User: The target is the Gll0842 protein from Cyanobacteriota.

Target sequence: MIERTVEVDVAAPVAQVYAIWADMENLPRWMRFVQEVKILPGAGDLSRWKFGPAAPLLVEWTSRITRRIPLRLIGWESVSGLSNRGSAEFFPTERGCRLRLTLSFDTPGGMVGAFLDRVGVQRWVDENLLDDLKRFQTMVEAETPSQSVV

Starting minibinder sequence: MSPKVQEILDIHEEYVRRARARLARLAARGPGTPEQQARDKAEAERAFARFEAEVEKILPRLSPEEKDGFGPLAIYMQHQFQENHRTAQRIYSQ

The two are predicted to dock like this:
């Protein structure tokens, strides 16, 4: 299993940051390779995700929200497709909000797992997630310029 | 897509095609004796080692921009490898 955690400080109120993340269809606005998240009909806890550089090189899965603690935490895990799970945690700070994103996914063992380790998939995930969160920070802070500092 | 990243994708697609064809033949014939299963496993391992060796000839020549583009492809490849693994498990363990 690979598990990675990245953080960013956002000069915006926790309620604003949480509200954007609580609508998971927003993710493609800042997550470069999340091409689509579509909330499925029903209770609203299921979503279909498309990830990758472009069609037809897309991986799809269905996720379920497993935890929803207003202004504190959103947790999810896949129920079909690529096995993965994640959480977004929101901490108030003097200047706004600290966002902590954790993603976990299962990896194959044996030769395949060793190959993926050698090509540096985990390092790439860290770098990509951090870049995504920096895009999120920039986007949100541009929407709240009276409180933004660079 | 850069020519080098496309070459890696082509190598990967050929590997997956051959792996799925092998699994289809195995499913039609059944898992066989423990000795046959050991030979099947060794063959699958050699096929993956050839795939790996071909990709590793290209990986060091990727530019930083090409390496960034390789990341999502690696996730795509991981998914395909997991699907093949699940198929093999069904054949050998019911």
């Amino acid at each position: 299993m690979i598990e990675r955690t990245v953080e960013v400080d956002v000069a915006a109120p926790v309620a604003q940051v949480y509200a954007i993340w609580a609508d998971m269809e927003n993710l493609p606005r800042w997550m470069r390779f999340v091409q689509e998240v579509k909330i499925l009909p029903g209770a609203g806890d299921l979503s279909r995700w498309k990830f990758g550089p472009a069609a037809p090189l897309l991986v799809e899965w269905t996720s379920r929200i497993t935890r929803r603690i207003p202004l504190r935490l959103i947790g999810w895990e896949s129920v079909s497709g690529l096995s993965n799970r994640g959480s977004a945690e929101f901490f108030p700070t003097e200047r706004g909000c600290r966002l902590r994103l954790t993603l976990s996914f299962d990896t194959p063992g044996g030769m395949v797992g060793a190959f993926l380790d050698r090509v540096g998939v985990q390092r790439w995930v860290d770098e990509n997630l951090l870049d995504d969160l920096k895009r999120f920070q920039t986007m949100v802070e541009a929407e709240t310029p009276s409180q933004s500092v660079v | 897509m850069s020519p080098k990243v496309q070459e890696i994708l082509d190598i990967h697609e050929e590997y997956v095609r051959r792996a799925r064809a092998r699994l289809a033949r195995l499913a039609a014939r059944g898992p066989g004796t423990p000795e046959q299963q050991a030979r099947d496993k060794a063959e699958a391992e050699r096929a993956f080692a050839r795939f790996e060796a071909e990709v590793e000839k290209i990986l060091p020549r990727l530019s930083p921009e090409e390496k960034d583009g390789f990341g999502p492809l690696a996730i795509y490849m991981q998914h395909q490898f997991q699907e093949n693994h699940r198929t093999a498990q069904r054949i050998y363990s019911q």

All structures and binding changes here are computed predictions, not experimental observations.

Does changing the binder's His79 to Tyr improve binding to the target?

Expert: No, it is predicted to be roughly neutral. His79, on the binder's third helix, rests against the target's Val59 and Leu82. The larger tyrosine ring keeps both contacts and also reaches Gly81, with no evident benefit. The starting design remains the parent.

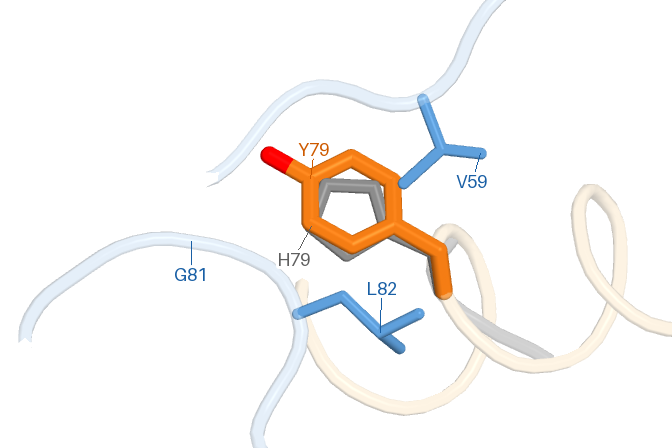
His79 to Tyr, with the old side chain in gray, the new one in orange and the target's Val59, Gly81 and Leu82 in blue. Only one of the repeated predictions is pictured each time, with dashes for its possible hydrogen bonds; a bond that most other predictions lack is treated as absent in the text.

User: What happens to binding when the binder carries Leu9 to Tyr?

Expert: Predicted binding improves. Leu9, on the first helix, touches the target's Leu57, while tyrosine spans both Pro56 and Leu57. Aromatic rings often stack well on proline, which may explain the gain. Elsewhere, the binder's Leu73, His79 and Gln82 pick up contacts with the target's Leu57, Gly81 and Ser83, respectively. This mutant becomes the parent.

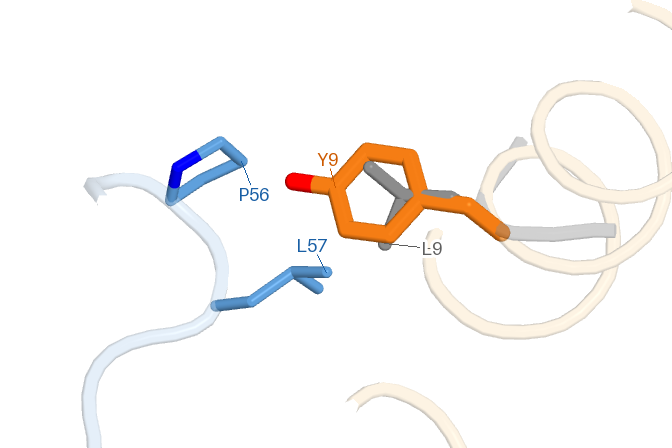
Leu9 to Tyr, beside the target's Pro56 and Leu57.

User: Is Glu52 to Ile deleterious to binding?

Expert: Yes, it is predicted to be deleterious. Glu52, on the binder's second helix, lies against the target's Phe115 and forms a salt bridge with Arg118. Isoleucine keeps Phe115, adds Met111 and gives up the bridge. The lost charge need not be the cause, since a bulky, beta-branched side chain may simply suit this helical site poorly. The parent is unchanged.

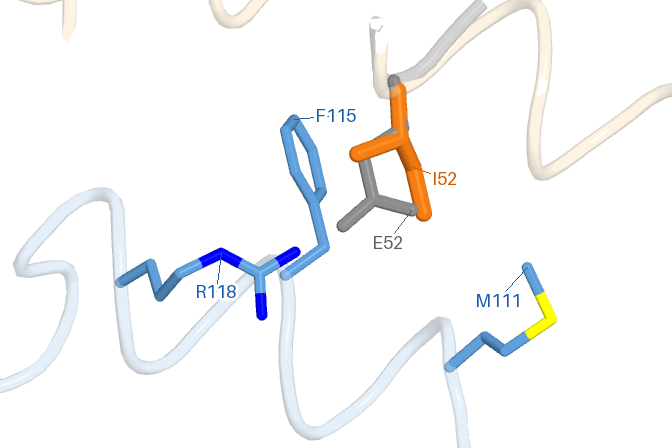
Glu52 to Ile, with the target's Met111, Phe115 and Arg118.

User: State whether Tyr9 to Met is favourable or unfavourable for binding.

Expert: Unfavourable, by prediction. Where tyrosine covers the target's Pro56 and Leu57, methionine only grazes Leu57. The binder's Pro72 gains a contact with the target's Phe51, but its Leu59 and Gln82 lose their packing against the target's Val119 and Ser83. A slim, flexible chain seems a poor replacement for a broad ring against this loop, and Tyr9 stays.

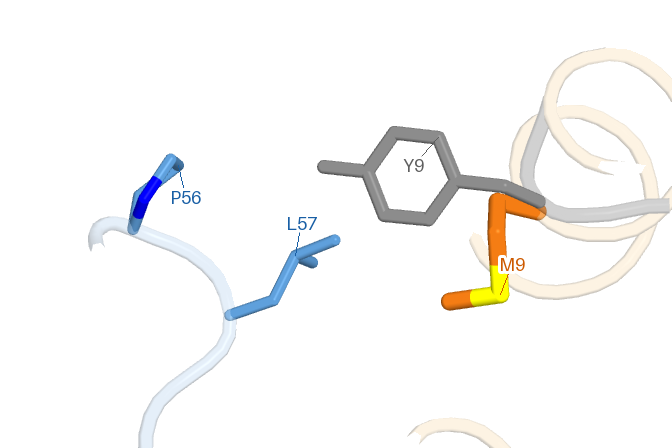
Tyr9 to Met, beside the target's Pro56 and Leu57.

User: Does Asn84 to Phe improve binding?

Expert: No, computed binding is about the same. Position 84 is on the binder's third helix, but neither residue makes a lasting contact with the target. The added hydrophobic surface presumably has nothing to bury itself against. The parent keeps Asn84.

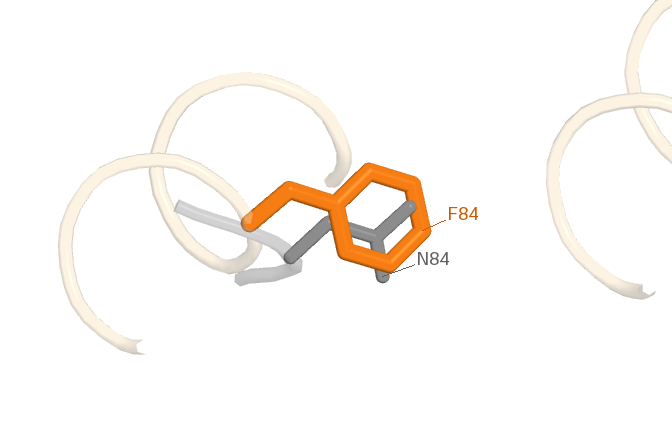
Asn84 to Phe, with no target residue near enough to be drawn.

User: What happens to binding with Met77 to Arg?

Expert: It is predicted to deteriorate sharply. Met77, on the binder's third helix, sits against the target's Phe115. The mutant cannot be placed reliably on the target, so there are no new contacts to interpret. A plausible reason is that arginine brings a charge into a nonpolar patch where it is costly to bury. Met77 stays.

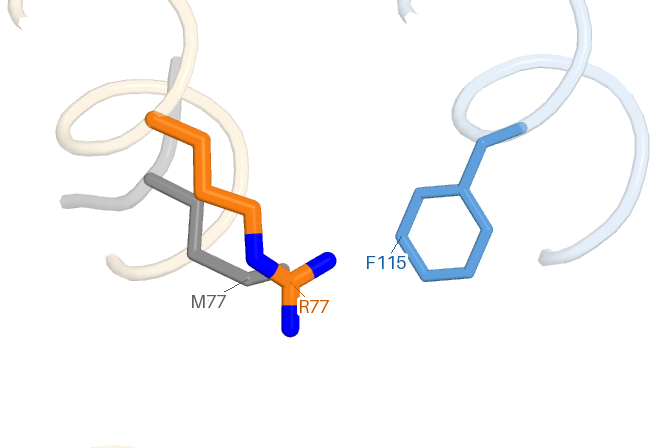
Met77 to Arg, with the target's Phe115.

User: Is His79 to Asn deleterious to binding?

Expert: No, it is modelled as neutral. In the parent, His79 touches the target's Val59, Gly81 and Leu82, and the smaller asparagine lets go of Gly81 alone. Together with the tyrosine mutant, this suggests that neither a ring nor the Gly81 contact matters much. His79 is retained.

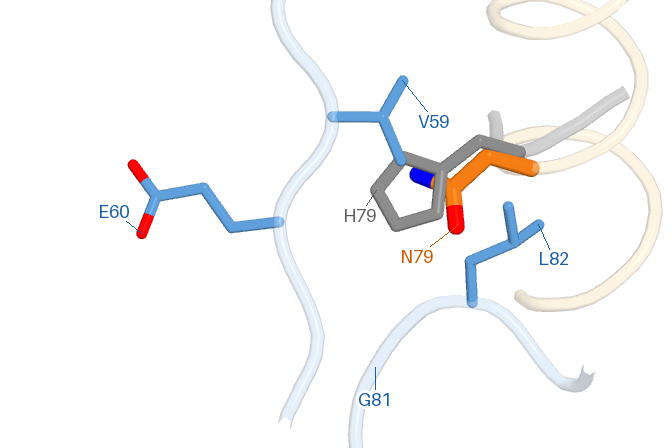
His79 to Asn, among the target's Val59, Glu60, Gly81 and Leu82.

User: Is Glu52 to Ala favourable or unfavourable?

Expert: Favourable, according to the prediction. Alanine gives up the salt bridge to the target's Arg118 but still touches Phe115, and the binder's Glu56 now meets that ring too. The bridge from position 52 therefore looks dispensable. Unlike isoleucine, alanine is small and favours a helix, which may let this stretch settle around Phe115. The new parent carries Tyr9 and Ala52.

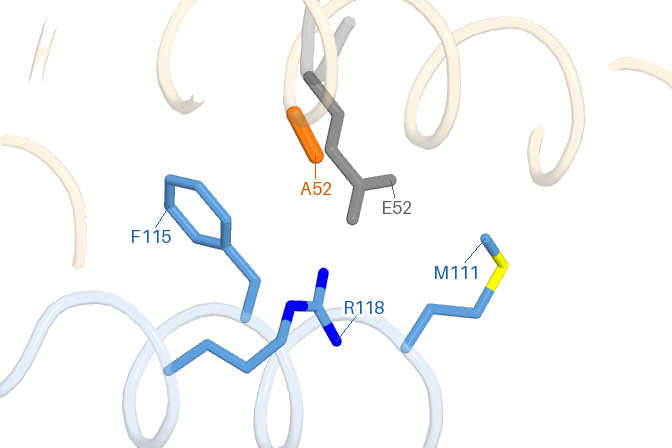
Glu52 to Ala, with the target's Met111, Phe115 and Arg118.

User: Does Met1 to Val improve binding?

Expert: No, it makes predicted binding worse. Met1, at the binder's N-terminus, reaches the target's Leu57. Valine makes no consistent contact, and the binder's Leu73 loses its hold on Leu57 as well. The shorter side chain probably leaves that hydrophobic loop residue less well covered. The parent keeps Met1.

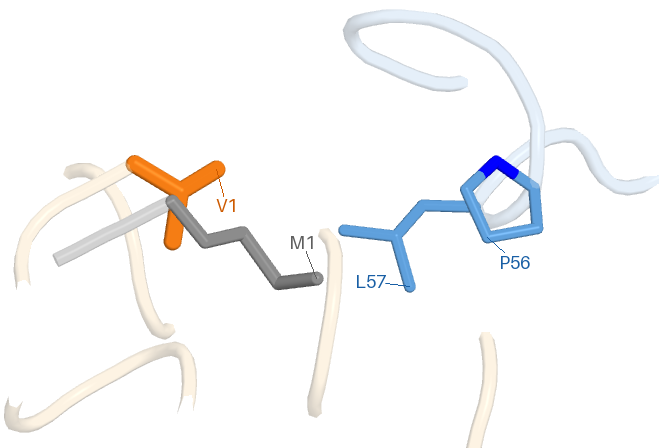
Met1 to Val, near the target's Pro56 and Leu57.

User: What happens when the binder carries Gln78 to His?

Expert: Binding is expected to stay level. Gln78, on the third helix, lies against the target's Phe105 and Leu116 and hydrogen-bonds to the backbone of Asp106. Histidine does all the same things, apparently because it offers a polar group at a similar reach. Gln78 stays in the parent.

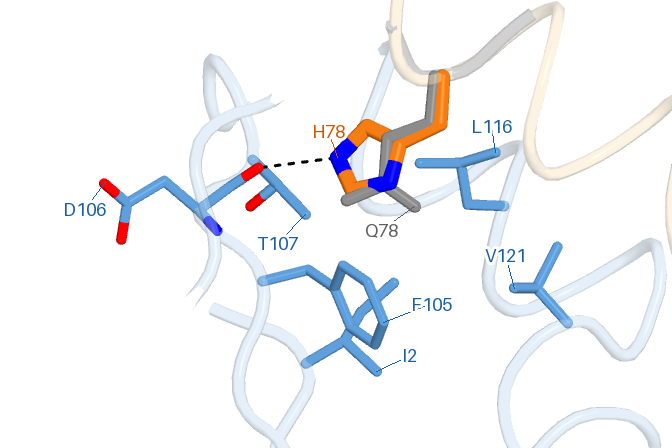
Gln78 to His, with target residues including Phe105, Asp106 and Leu116.

User: Is Gly71 to Arg deleterious to binding?

Expert: Yes, the predicted loss is large. Gly71, on the binder's third helix, only brushes the target's Trp124. Arginine presses against that ring, as the binder's Ile75 now does, and its Gln82 reaches the target's Pro108. However, the binder's Asp68 and Gln82 lose backbone hydrogen bonds with the target's Trp124 and Ser83, and its Phe81 leaves the target's Phe115. A long, charged side chain seems to force the surrounding interface out of position, so Gly71 stays.

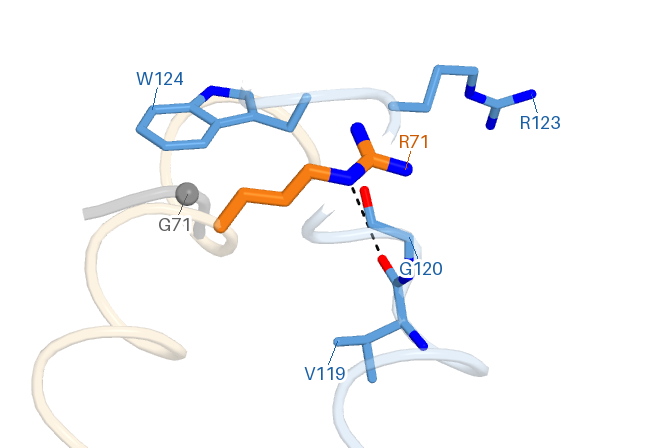
Gly71 to Arg, with the target's Val119, Gly120, Arg123 and Trp124.

User: State whether Phe81 to Trp is favourable or unfavourable.

Expert: It is computed to be unfavourable. From the binder's third helix, either ring contacts the target's Val112, Phe115 and Leu116. With tryptophan, though, the binder's Met77 no longer touches Phe115. The larger ring may crowd out this neighbour, which sits one helical turn away. The parent keeps Phe81.

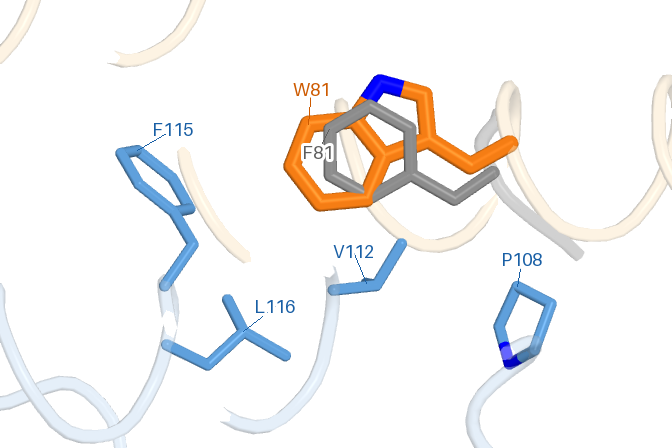
Phe81 to Trp, with the target's Pro108, Val112, Phe115 and Leu116.

User: Does Phe48 to Asn improve binding?

Expert: No, predicted binding is far worse. Phe48, on the binder's second helix, covers Met111, Val112 and Phe115 on a target helix, while asparagine reaches only Val112. The binder's Glu45 also loses Met111, and its Phe81 trades Phe115 for the target's Pro108. A small polar amide probably cannot stand in for the ring on this hydrophobic face. Phe48 is retained.

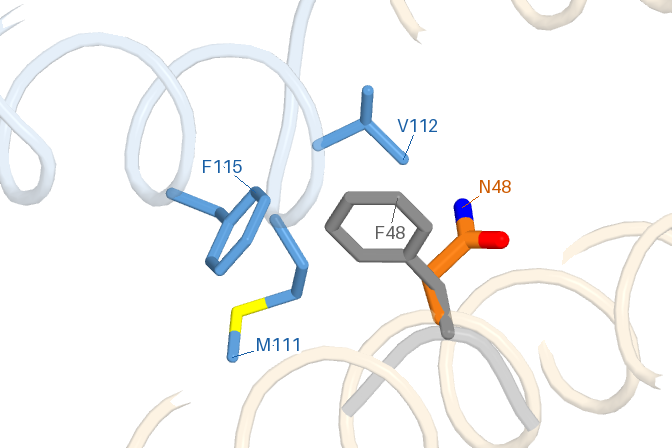
Phe48 to Asn, facing the target's Met111, Val112 and Phe115.

User: What happens to binding with Phe70 to Tyr?

Expert: It is expected to deteriorate. Both rings, on the binder's third helix, touch the target's Val119, so the contacts do not explain the difference. The added hydroxyl might lack a hydrogen-bonding partner, but that is conjecture. Phe70 stays.

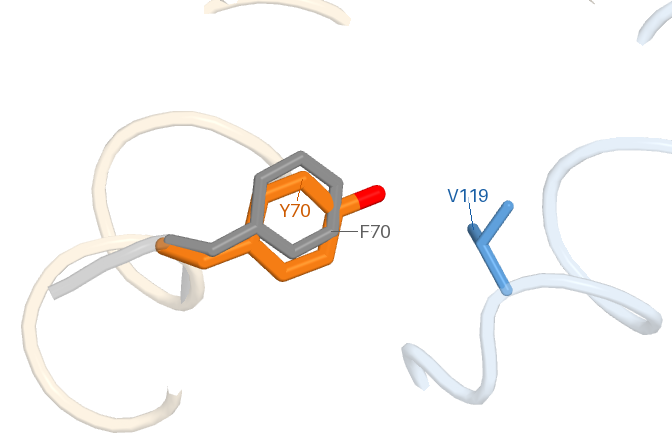
Phe70 to Tyr, beside the target's Val119.

User: Is Asp68 to Leu deleterious to binding?

Expert: Yes, it is modelled as deleterious. Asp68, early in the binder's third helix, forms a salt bridge with the target's Arg32 and a backbone hydrogen bond with Trp124. Leucine preserves the backbone bond but cannot pair with arginine, which suggests that this charge pair is useful. The parent keeps Asp68.

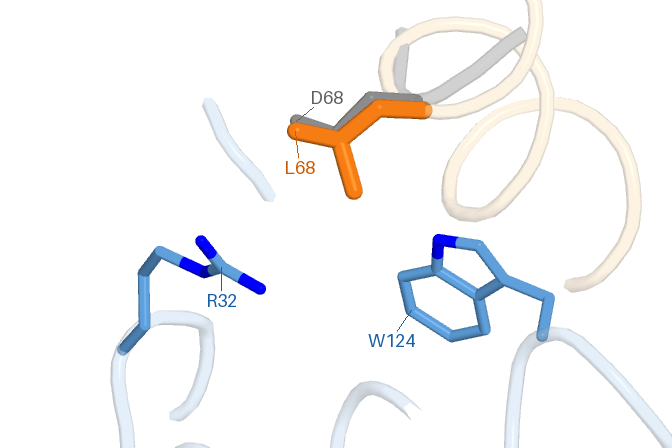
Asp68 to Leu, with the target's Arg32 and Trp124.

User: With Tyr9 and Ala52 in the parent, is His79 to Tyr favourable or unfavourable?

Expert: Neither; the prediction again looks neutral. Histidine here touches the target's Val59 and Leu82, and tyrosine adds Gly81, just as in the starting design. The site seems tolerant in both backgrounds, and His79 stays.

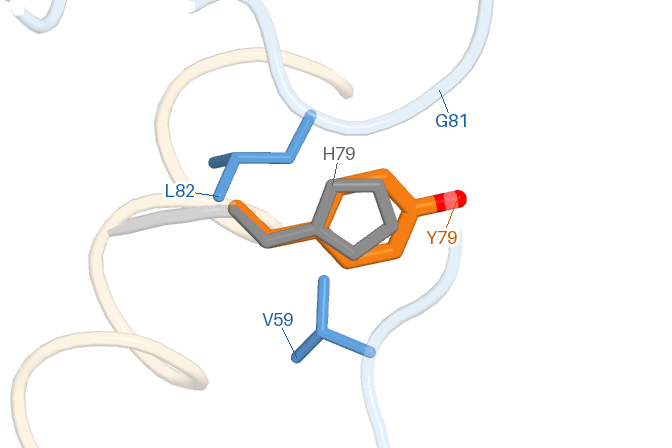
His79 to Tyr, with the target's Val59, Gly81 and Leu82.

User: Does changing the binder's Leu59 to Val improve binding?

Expert: Yes, predicted binding improves. Both residues, on the second helix, contact the target's Val119. With valine, the binder's Glu56 also lies against the target's Arg118, its salt-bridge partner. The shorter side chain may let the binder and target helices sit closer, though the contacts only hint at this. The mutant becomes the parent.

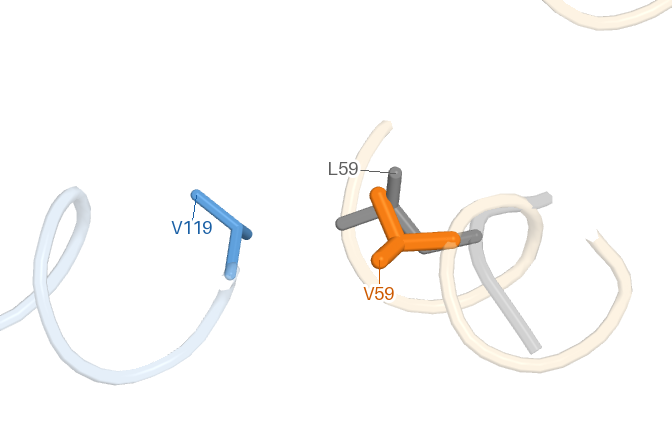
The binder's Leu59 to Val, beside the target's Val119.

User: What happens when the binder carries Ala74 to Tyr?

Expert: Computed binding deteriorates. Ala74, on the third helix, only skims the target's Leu116 and Val121. Tyrosine contacts Val119, Gly120, Val121 and Trp124 and hydrogen-bonds to the Val119 backbone, but the binder's Asp68 loses a hydrogen bond to Trp124. Making room for the ring may cost more than its contacts return. Ala74 stays.

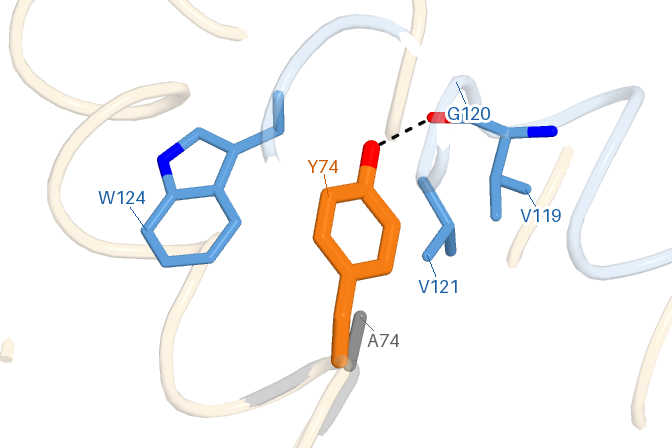
Ala74 to Tyr, among the target's Val119, Gly120, Val121 and Trp124.

User: Which design is best overall?

Expert: The one combining Leu9 to Tyr, Glu52 to Ala and Leu59 to Val. It is predicted to bind far better than the starting design, and its interface is modelled with confidence.

Its sequence is: MSPKVQEIYDIHEEYVRRARARLARLAARGPGTPEQQARDKAEAERAFARFAAEVEKIVPRLSPEEKDGFGPLAIYMQHQFQENHRTAQRIYSQ

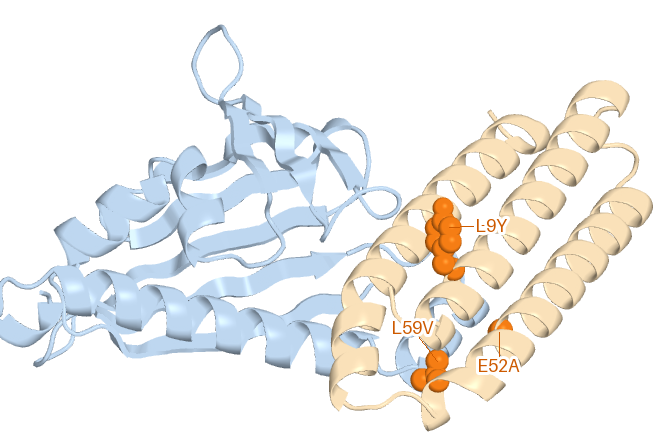
The whole final complex, with the target in pale blue, the binder in pale orange and the side chains that differ from the start as orange spheres.

User: What does this target want from a binder?

Expert: The predictions favour hydrophobic cover for the target helix bearing Met111, Val112, Phe115 and Val119. The binder's Phe48 and Met77 appear central, since a polar residue at 48 or a charged one at 77 is very costly. Phenylalanine is preferred to tryptophan at 81 and to tyrosine at 70. Along the binder's second helix, compact side chains do better at two sites, alanine at 52 and valine at 59.

At the target's Pro56 and Leu57, the predictions favour tyrosine at binder position 9 over leucine or methionine. The binder's Met1 also does better than valine, although it is not among the final design's steady contacts. On the polar side, they favour an acid at binder position 68 facing the target's Arg32, and accept glutamine or histidine at 78, both of which bond to the target's Asp106 backbone. Binder positions 79 and 84 tolerate the substitutions tried.

They argue against isoleucine at 52 and against bulky replacements for the binder's Gly71 and Ala74 near the target's Trp124, where arginine and tyrosine, respectively, add contacts but lose existing hydrogen bonds and weaken predicted binding.